# Tuning a minibinder against EngB

The surface that this binder covers on EngB, a probable GTP-binding protein from Lactobacillus delbrueckii subsp. bulgaricus, is formed mainly by two helical stretches and the loops beside them. It mixes aromatic and small nonpolar residues with charged ones, many of them acidic.

The target sequence is: MIINQSEFSVSAVKASQYPEGGLDEIALAGRSNVGKSSFINTLLQRKNLARTSSSPGKTQTLNFYRVDSDQADFYLVDVPGYGYAKVSKKQREEFGEMIQDYLETRAYLKGLILMIDGRHEPTVDDIAMYDYAQYLNLPILLVATKMDKIKKNAFNKTEAAFRKHLNLNKDNVTFLPFSSVTKLNVDQVKDWIQARLYEE

The starting design, a helical minibinder of 73 residues, is: MNLIGNLYILTLFGVDDPFIEAVDEVVEDVRETLGDEELIRRLRELKSMTPKERKKQVIIIGKLIREKRKALQ

Predicted starting complex, target first:
């Protein structure tokens, strides 16, 4: 998959605001600070695409990035991070409803990329998000981020910890180590996305 | 609506007010579809747990419900 063009399309908090036209969608999820913006910019070969808004904290929305490639056009959908400590009870409720409505009802959603910081074992929140996605029967790409911060001889230990805590022995989940710094496995992420766009 | 999915989301985001009602909805669904009194008991115990304990127990309960429903197919 060769990315020809990418752009921010729209922010949405409810279904009436989702893009029209029927393009397939790949969602990105993870804890706050897992590196979703860096992942988007690295994957799409951009510097500041994922930072098109200067609105502080209150802009927890679904952010749709249109991606035009040599294989297919699709949306990359940035889902608000979980585990966010600096939001009110009301904001957390609103984020939960927004995320649930999208993941459970959007027909064009073809898979979920769940990003987990590779420097640590999966948190309880990471396990809950993974099991939720499994409960929805979504195709899942598990991305262990920041693997440039791990010694290469520790990569097998990191994967083993993820397999132990998440139960990755399932047909609908793929595990990849990743780094925005070294661009580790960027092509394999693109291959996974392409495979979702040609299924069903 | 995905009743178990709603429990995952409310737990993941630490939303307390609708959590109690969401638990009651899941209890009714489990009673009608599975009739499993142990699952119902564990679900009701969520109401008195801390947010940290809820996360752990919702994960366990969700797996059990999936396994039981699969076994009925």

All the structures and binding changes described here come from computation, not experiment. Each mutant is made from the running best, initially the starting design, and its substitutions carry forward only if it takes over that role.

## Phenylalanine 13 to glutamine

Phe13, in the binder's first helix, rests against target Tyr82, Arg92, Phe95, Gly96 and Ile99. What happens when glutamine takes its place?

Computed binding goes down sharply, and the starting design stays. The mutant cannot be placed reliably on the target, probably because a polar amide is a poor substitute for a ring in this largely nonpolar pocket.

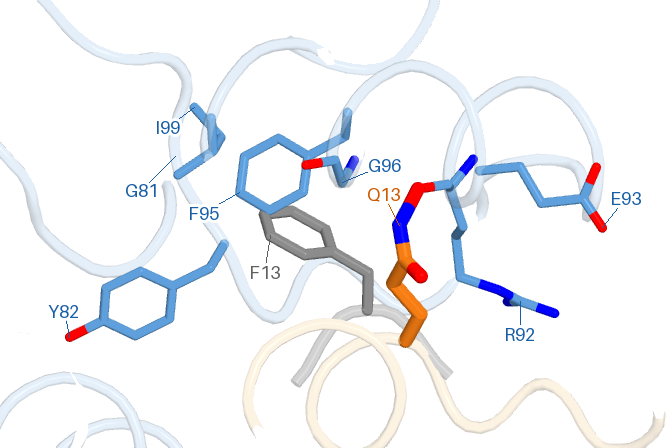
Phenylalanine 13 to glutamine is shown with the old side chain gray, the new one orange and target residues, including Tyr82, Arg92 and Phe95, blue. Dashes in these pictures mark polar contacts in a single prediction; some don't hold up in repeat predictions, and the text doesn't count them.

## Isoleucine 59 to lysine

In the binder's fourth helix, Ile59 touches target Ile127 and Ala128. How does lysine fare here?

Predicted binding hardly moves, so the substitution is not kept. Lys59 forms a salt bridge with target Asp131 but gives up the nonpolar contacts, and the two effects may cancel.

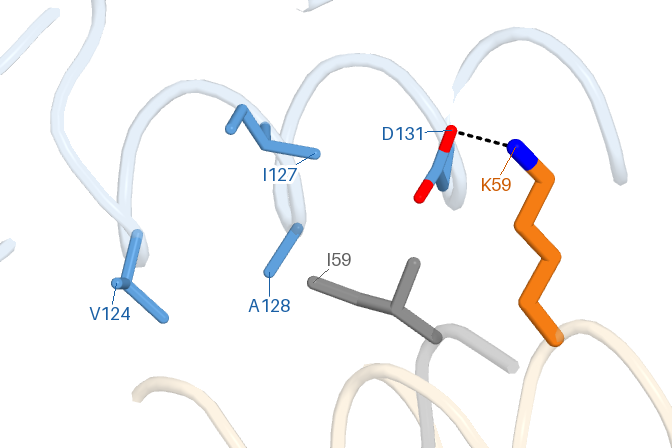
Isoleucine 59 to lysine is shown with target Ile127, Ala128 and Asp131.

## Valine 15 to leucine

Val15 sits in a binder loop against target Arg92 and Glu93. What does the longer leucine do?

It is predicted to strengthen binding, and this mutant becomes the running best. Leu15 meets the same residues, so its contacts offer no clear explanation, though it may cover their aliphatic portions better.

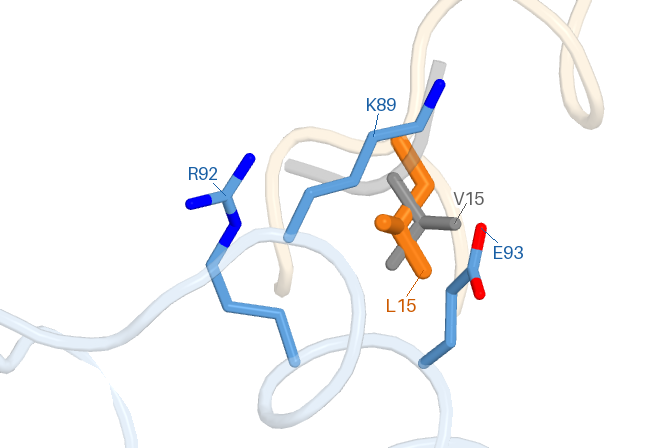
Valine 15 to leucine appears beside target Lys89, Arg92 and Glu93.

## Asparagine 2 to threonine, lysine 52 to glutamate, lysine 55 to valine and isoleucine 59 to lysine

Binder Asn2, in the opening loop, touches target Tyr135 and makes backbone hydrogen bonds to Gln100 and Glu104. In the fourth helix, Lys52 has no steady partner, Lys55 touches target Val124 and pairs with Asp125, and Ile59 meets target Ile127, Ala128 and Asp131. What follows when all four change?

Computed binding goes up greatly, and all four enter the running best. Thr2 adds a side-chain hydrogen bond to target Glu104, Glu52 reaches target Val124, Val55 covers target Ile127 and Ala128, and Lys59 pairs with target Asp131. Valine may take over the patch that position 59 vacates, but no single substitution can be credited.

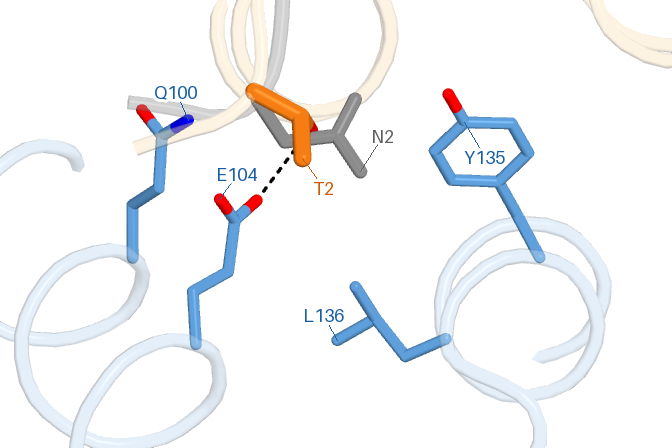
Asparagine 2 to threonine is shown with target Gln100, Glu104 and Tyr135.

## Phenylalanine 13 to methionine

Binder Phe13 still spans the target pocket between Tyr82 and Ile99. Can methionine, also nonpolar, do the same job?

The substitution is computed to be unfavorable and is dropped. Met13 keeps target Arg92, Phe95 and Gly96 but loses Tyr82 and Ile99, suggesting that the pocket needs the ring's breadth.

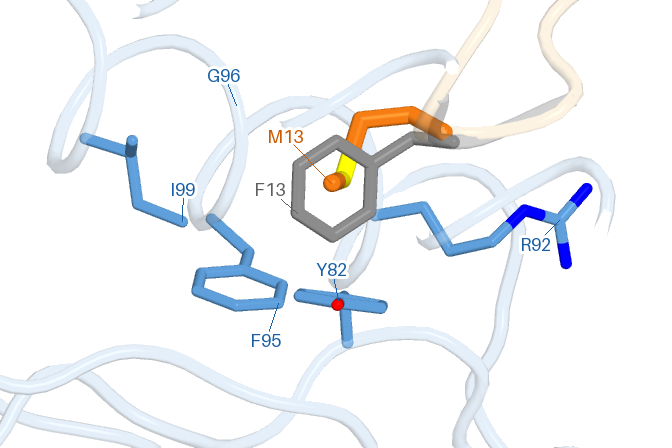
Phenylalanine 13 to methionine appears among target Tyr82, Phe95 and Ile99.

## Tyrosine 8 to histidine

Tyr8, in the binder's first helix, lies against target Asp131, Tyr132 and Tyr135. How does histidine compare?

Predicted binding weakens, so tyrosine stays. His8 has the same neighbors, which leaves the cause uncertain; its smaller, more polar ring may bury less surface.

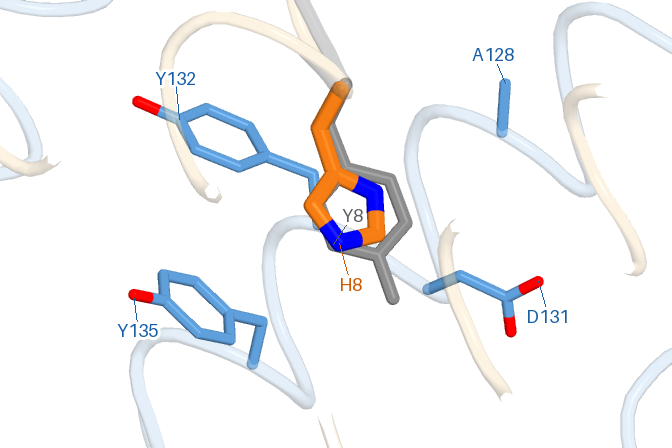
Tyrosine 8 to histidine is shown with target Asp131, Tyr132 and Tyr135.

## Methionine 1 to tyrosine, leucine 12 to phenylalanine, phenylalanine 13 to aspartate and glutamate 52 to isoleucine

Binder Met1 touches target Gln100 and Asp101, and Leu12 meets target Tyr82, Asp125 and Met129. Phe13 fills its pocket, while Glu52 rests on target Val124. What comes of replacing them together?

Computed binding falls steeply, and none is kept. Tyr1 hydrogen-bonds to target Asp101, Ile52 stays on target Val124, and Phe12 reaches into part of the pocket. Asp13 pairs with target Arg92 but lies near the like-charged Asp125. That repulsion and the lost ring are plausible causes, though neither is isolated.

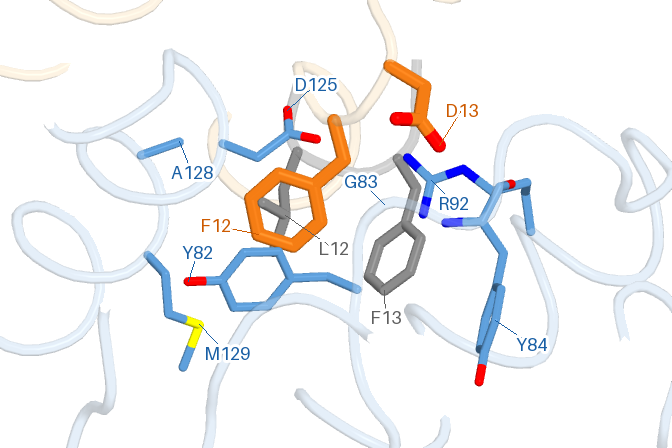
Leucine 12 to phenylalanine and phenylalanine 13 to aspartate appear with target Tyr82, Arg92 and Asp125.

## Glycine 5 to isoleucine, tyrosine 8 to leucine, phenylalanine 13 to valine and valine 55 to methionine

Gly5, in the binder's first helix, only grazes target Gln100, Glu104, Tyr132 and Tyr135. Binder Tyr8 leans on those same tyrosines, Phe13 occupies its pocket, and Val55 covers target Ile127 and Ala128. How does this set of nonpolar replacements perform?

It is computed to be highly unfavorable and is set aside. No dependable bound structure emerges; removing two rings while adding bulk at position 5 may spoil the helix's fit.

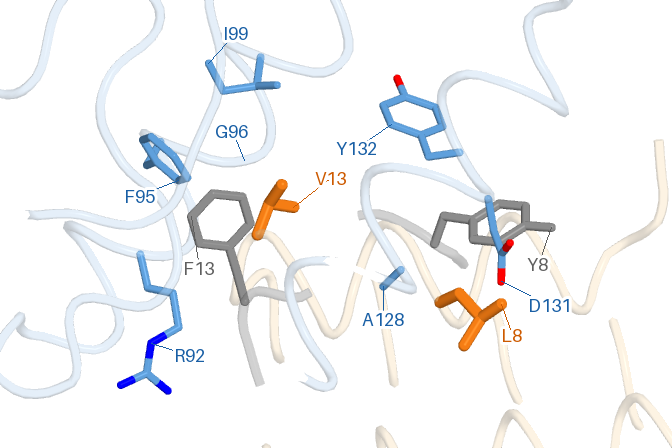
Phenylalanine 13 to valine and tyrosine 8 to leucine are shown with target Phe95, Ile99 and Tyr132.

## Arginine 66 to glutamate

Arg66, in the binder's fourth helix, touches target Tyr135 and hydrogen-bonds to its backbone. What does reversing the charge do?

Computed binding goes down, and arginine remains. Glu66 still touches Tyr135 but cannot donate the hydrogen bond, and its negative charge may sit poorly near this acidic surface.

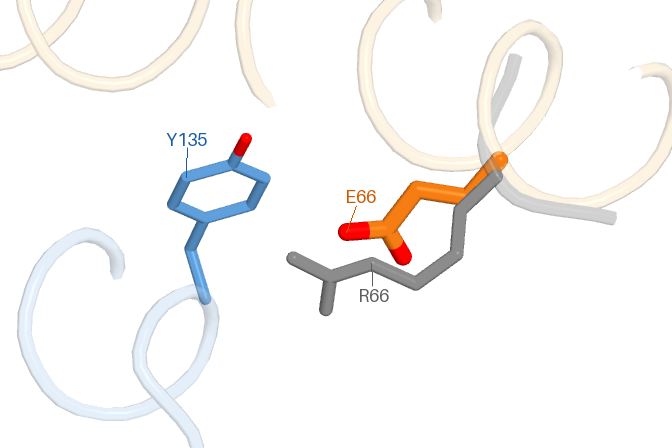
Arginine 66 to glutamate appears beside target Tyr135.

## Isoleucine 9 to phenylalanine

Ile9, in the binder's first helix, nestles against target Gly96, Ile99, Gln100 and Tyr132. Does an aromatic ring suit this spot?

The substitution is predicted to weaken binding greatly and is not kept. Phe9 meets the same residues, so the cause is unclear, but shifted contacts at the binder's N-terminus hint that the ring crowds the helix.

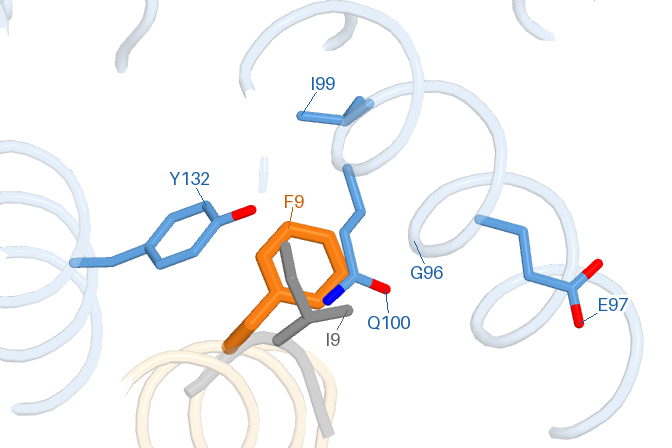
Isoleucine 9 to phenylalanine is shown with target Gly96, Gln100 and Tyr132.

## Leucine 12 to isoleucine

Also in the first helix, binder Leu12 touches target Tyr82, Asp125 and Met129. Does moving its branch point matter?

Computed binding goes up slightly, making this the running best. Ile12 keeps target Tyr82 and Met129 and trades Asp125 for Ala128 and Tyr132, which are probably more suitable company for a hydrocarbon.

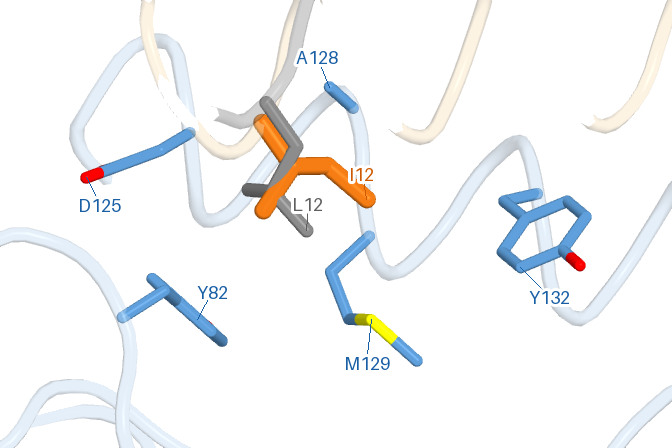
Leucine 12 to isoleucine appears among target Tyr82, Ala128, Met129 and Tyr132.

## Glycine 5 to phenylalanine

Binder Gly5 makes only faint contact with target Gln100, Glu104, Tyr132 and Tyr135. What happens if it gains a ring?

Predicted binding drops sharply, and glycine stays. The mutant has no trustworthy placement, perhaps because the helix lies too close to the target to admit a ring.

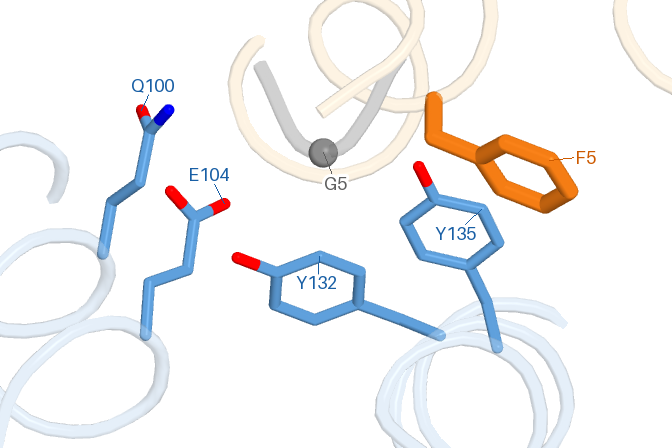
Glycine 5 to phenylalanine is shown with target Gln100, Glu104, Tyr132 and Tyr135.

## Methionine 1 to arginine

The binder's first residue, Met1, lies on target Gln100 and Asp101. What does a positive charge bring?

Computed binding is essentially unchanged, so methionine remains. Arg1 adds contact with target Glu97 and a salt bridge to Asp101, but an ion pair at a presumably mobile, solvated chain end may be worth little.

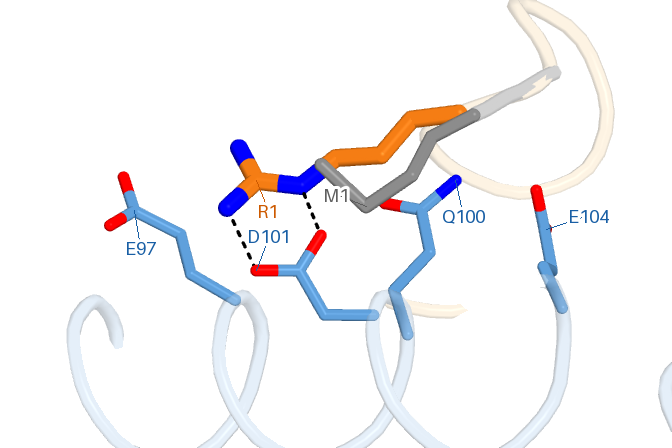
Methionine 1 to arginine appears with target Glu97, Gln100 and Asp101.

## Glycine 5 to methionine

Binder Gly5 again brushes target Gln100, Glu104, Tyr132 and Tyr135. How does a flexible, unbranched side chain fare there?

Methionine is computed to be strongly unfavorable and is discarded. Once more no reliable complex results, which suggests that space is lacking whatever the shape of the added bulk.

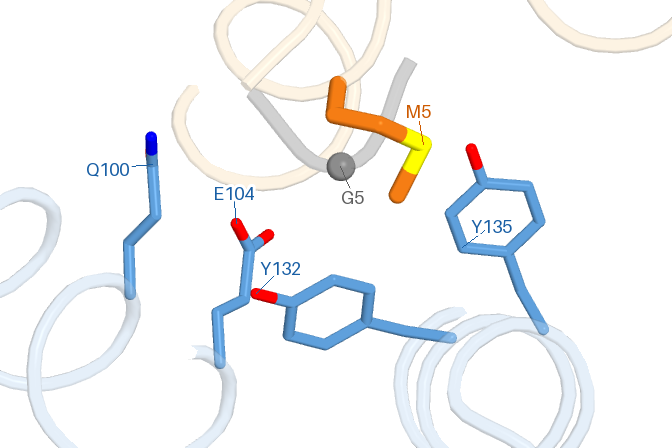
Glycine 5 to methionine is shown with target Gln100, Glu104, Tyr132 and Tyr135.

## Threonine 2 to aspartate, isoleucine 20 to serine, valine 55 to leucine and arginine 66 to glutamate

Binder Thr2 hydrogen-bonds to target Gln100 and Glu104, while Ile20, in the second helix, has no lasting target contact. Val55 covers target Ile127 and Ala128, and Arg66 holds target Tyr135. What is the combined effect of changing them?

The mutant is predicted to weaken binding, leaving the running best in place. Asp2 moves its side-chain hydrogen bond from target Glu104 to Tyr135, Leu55 keeps valine's partners, and neither Ser20 nor Glu66 engages the target steadily. Glu66 is unfavorable alone and may contribute, but the shares are unknown.

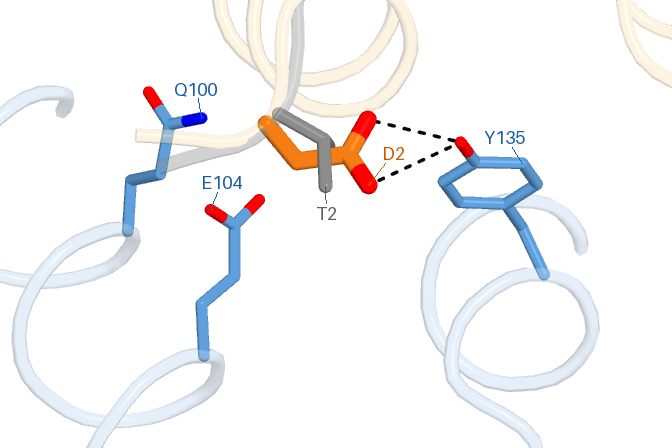
Threonine 2 to aspartate appears with target Gln100, Glu104 and Tyr135.

## Arginine 66 to tyrosine

Binder Arg66 rests on target Tyr135 and bonds to its backbone. Can tyrosine stand in?

Predicted binding holds about level, and the substitution is not adopted. Tyr66 makes no steady target contact, so arginine's hydrogen bond seems dispensable, and glutamate's penalty more likely reflects its charge.

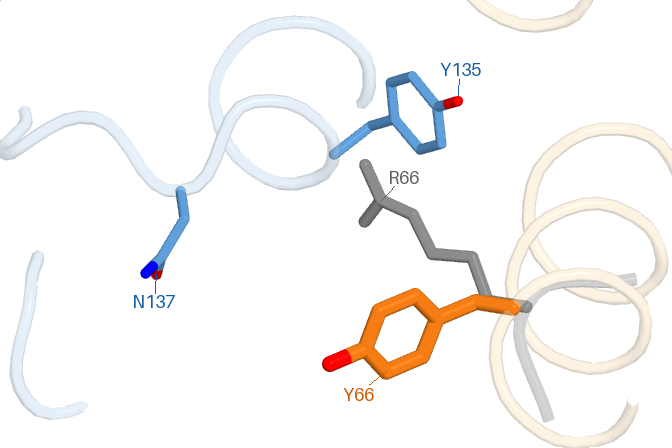
Arginine 66 to tyrosine is shown with target Tyr135 and Asn137.

## Methionine 1 to threonine, isoleucine 9 to serine, valine 55 to lysine and arginine 66 to tryptophan

Binder Met1 touches target Gln100 and Asp101, and Ile9 meets target Gly96, Ile99, Gln100 and Tyr132. Val55 covers target Ile127 and Ala128, and Arg66 holds target Tyr135. Where do these four substitutions lead?

Computed binding goes down a long way, and none carries forward. With no credible bound arrangement to inspect, one can only suspect the loss of nonpolar packing at positions 9 and 55.

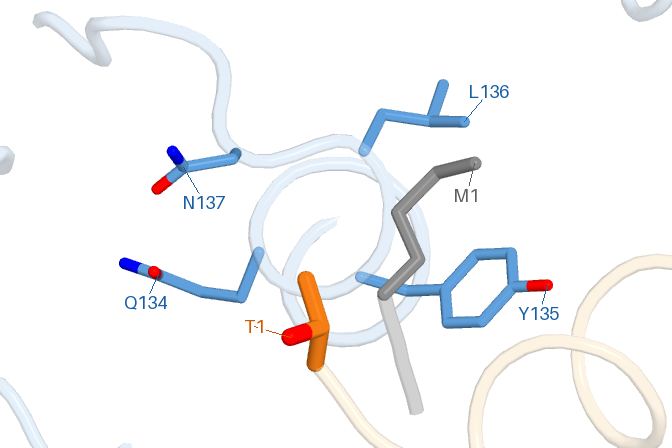
Methionine 1 to threonine is shown near target Gln134, Tyr135, Leu136 and Asn137, with the old binder laid onto the new pose.

## What this target wants from a binder

The best design overall is: MTLIGNLYILTIFGLDDPFIEAVDEVVEDVRETLGDEELIRRLRELKSMTPEERVKQVKIIGKLIREKRKALQ

It carries asparagine 2 to threonine, leucine 12 to isoleucine, valine 15 to leucine, lysine 52 to glutamate, lysine 55 to valine and isoleucine 59 to lysine. Its interface is modelled with confidence, and its predicted binding is far stronger than that of the starting design.

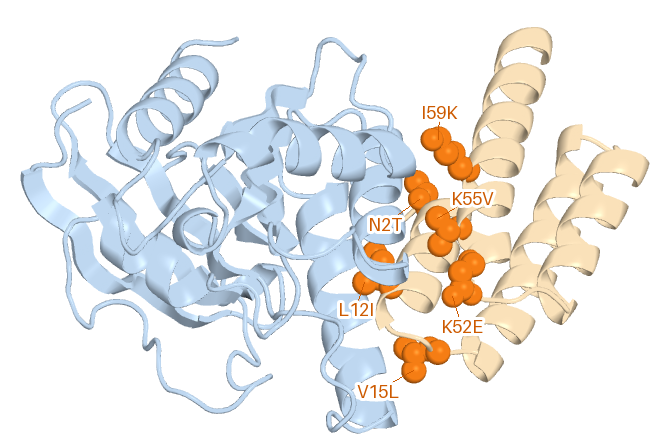
The whole final complex is shown with the target pale blue, the binder pale orange and the side chains that differ from the start as orange spheres.

The predictions favor a closely fitted first helix. They prefer phenylalanine at binder position 13, in the pocket around target Tyr82, Phe95 and Ile99, and tyrosine at position 8, against target Tyr132 and Tyr135. Isoleucine suits position 9 and, by a slight margin, position 12, with glycine at position 5 and leucine in the loop at position 15.

Around this core, they favor binder Thr2, Glu52, Val55 and Lys59 as a group, which supplies a hydrogen bond to target Glu104, nonpolar cover for Ile127 and Ala128, and a salt bridge to Asp131. A new salt bridge alone, from binder position 1 or 59, brings no clear predicted gain. The predictions argue against bulk at position 5, histidine at 8, phenylalanine at 9, smaller or polar side chains at 13, and negative charge at 66.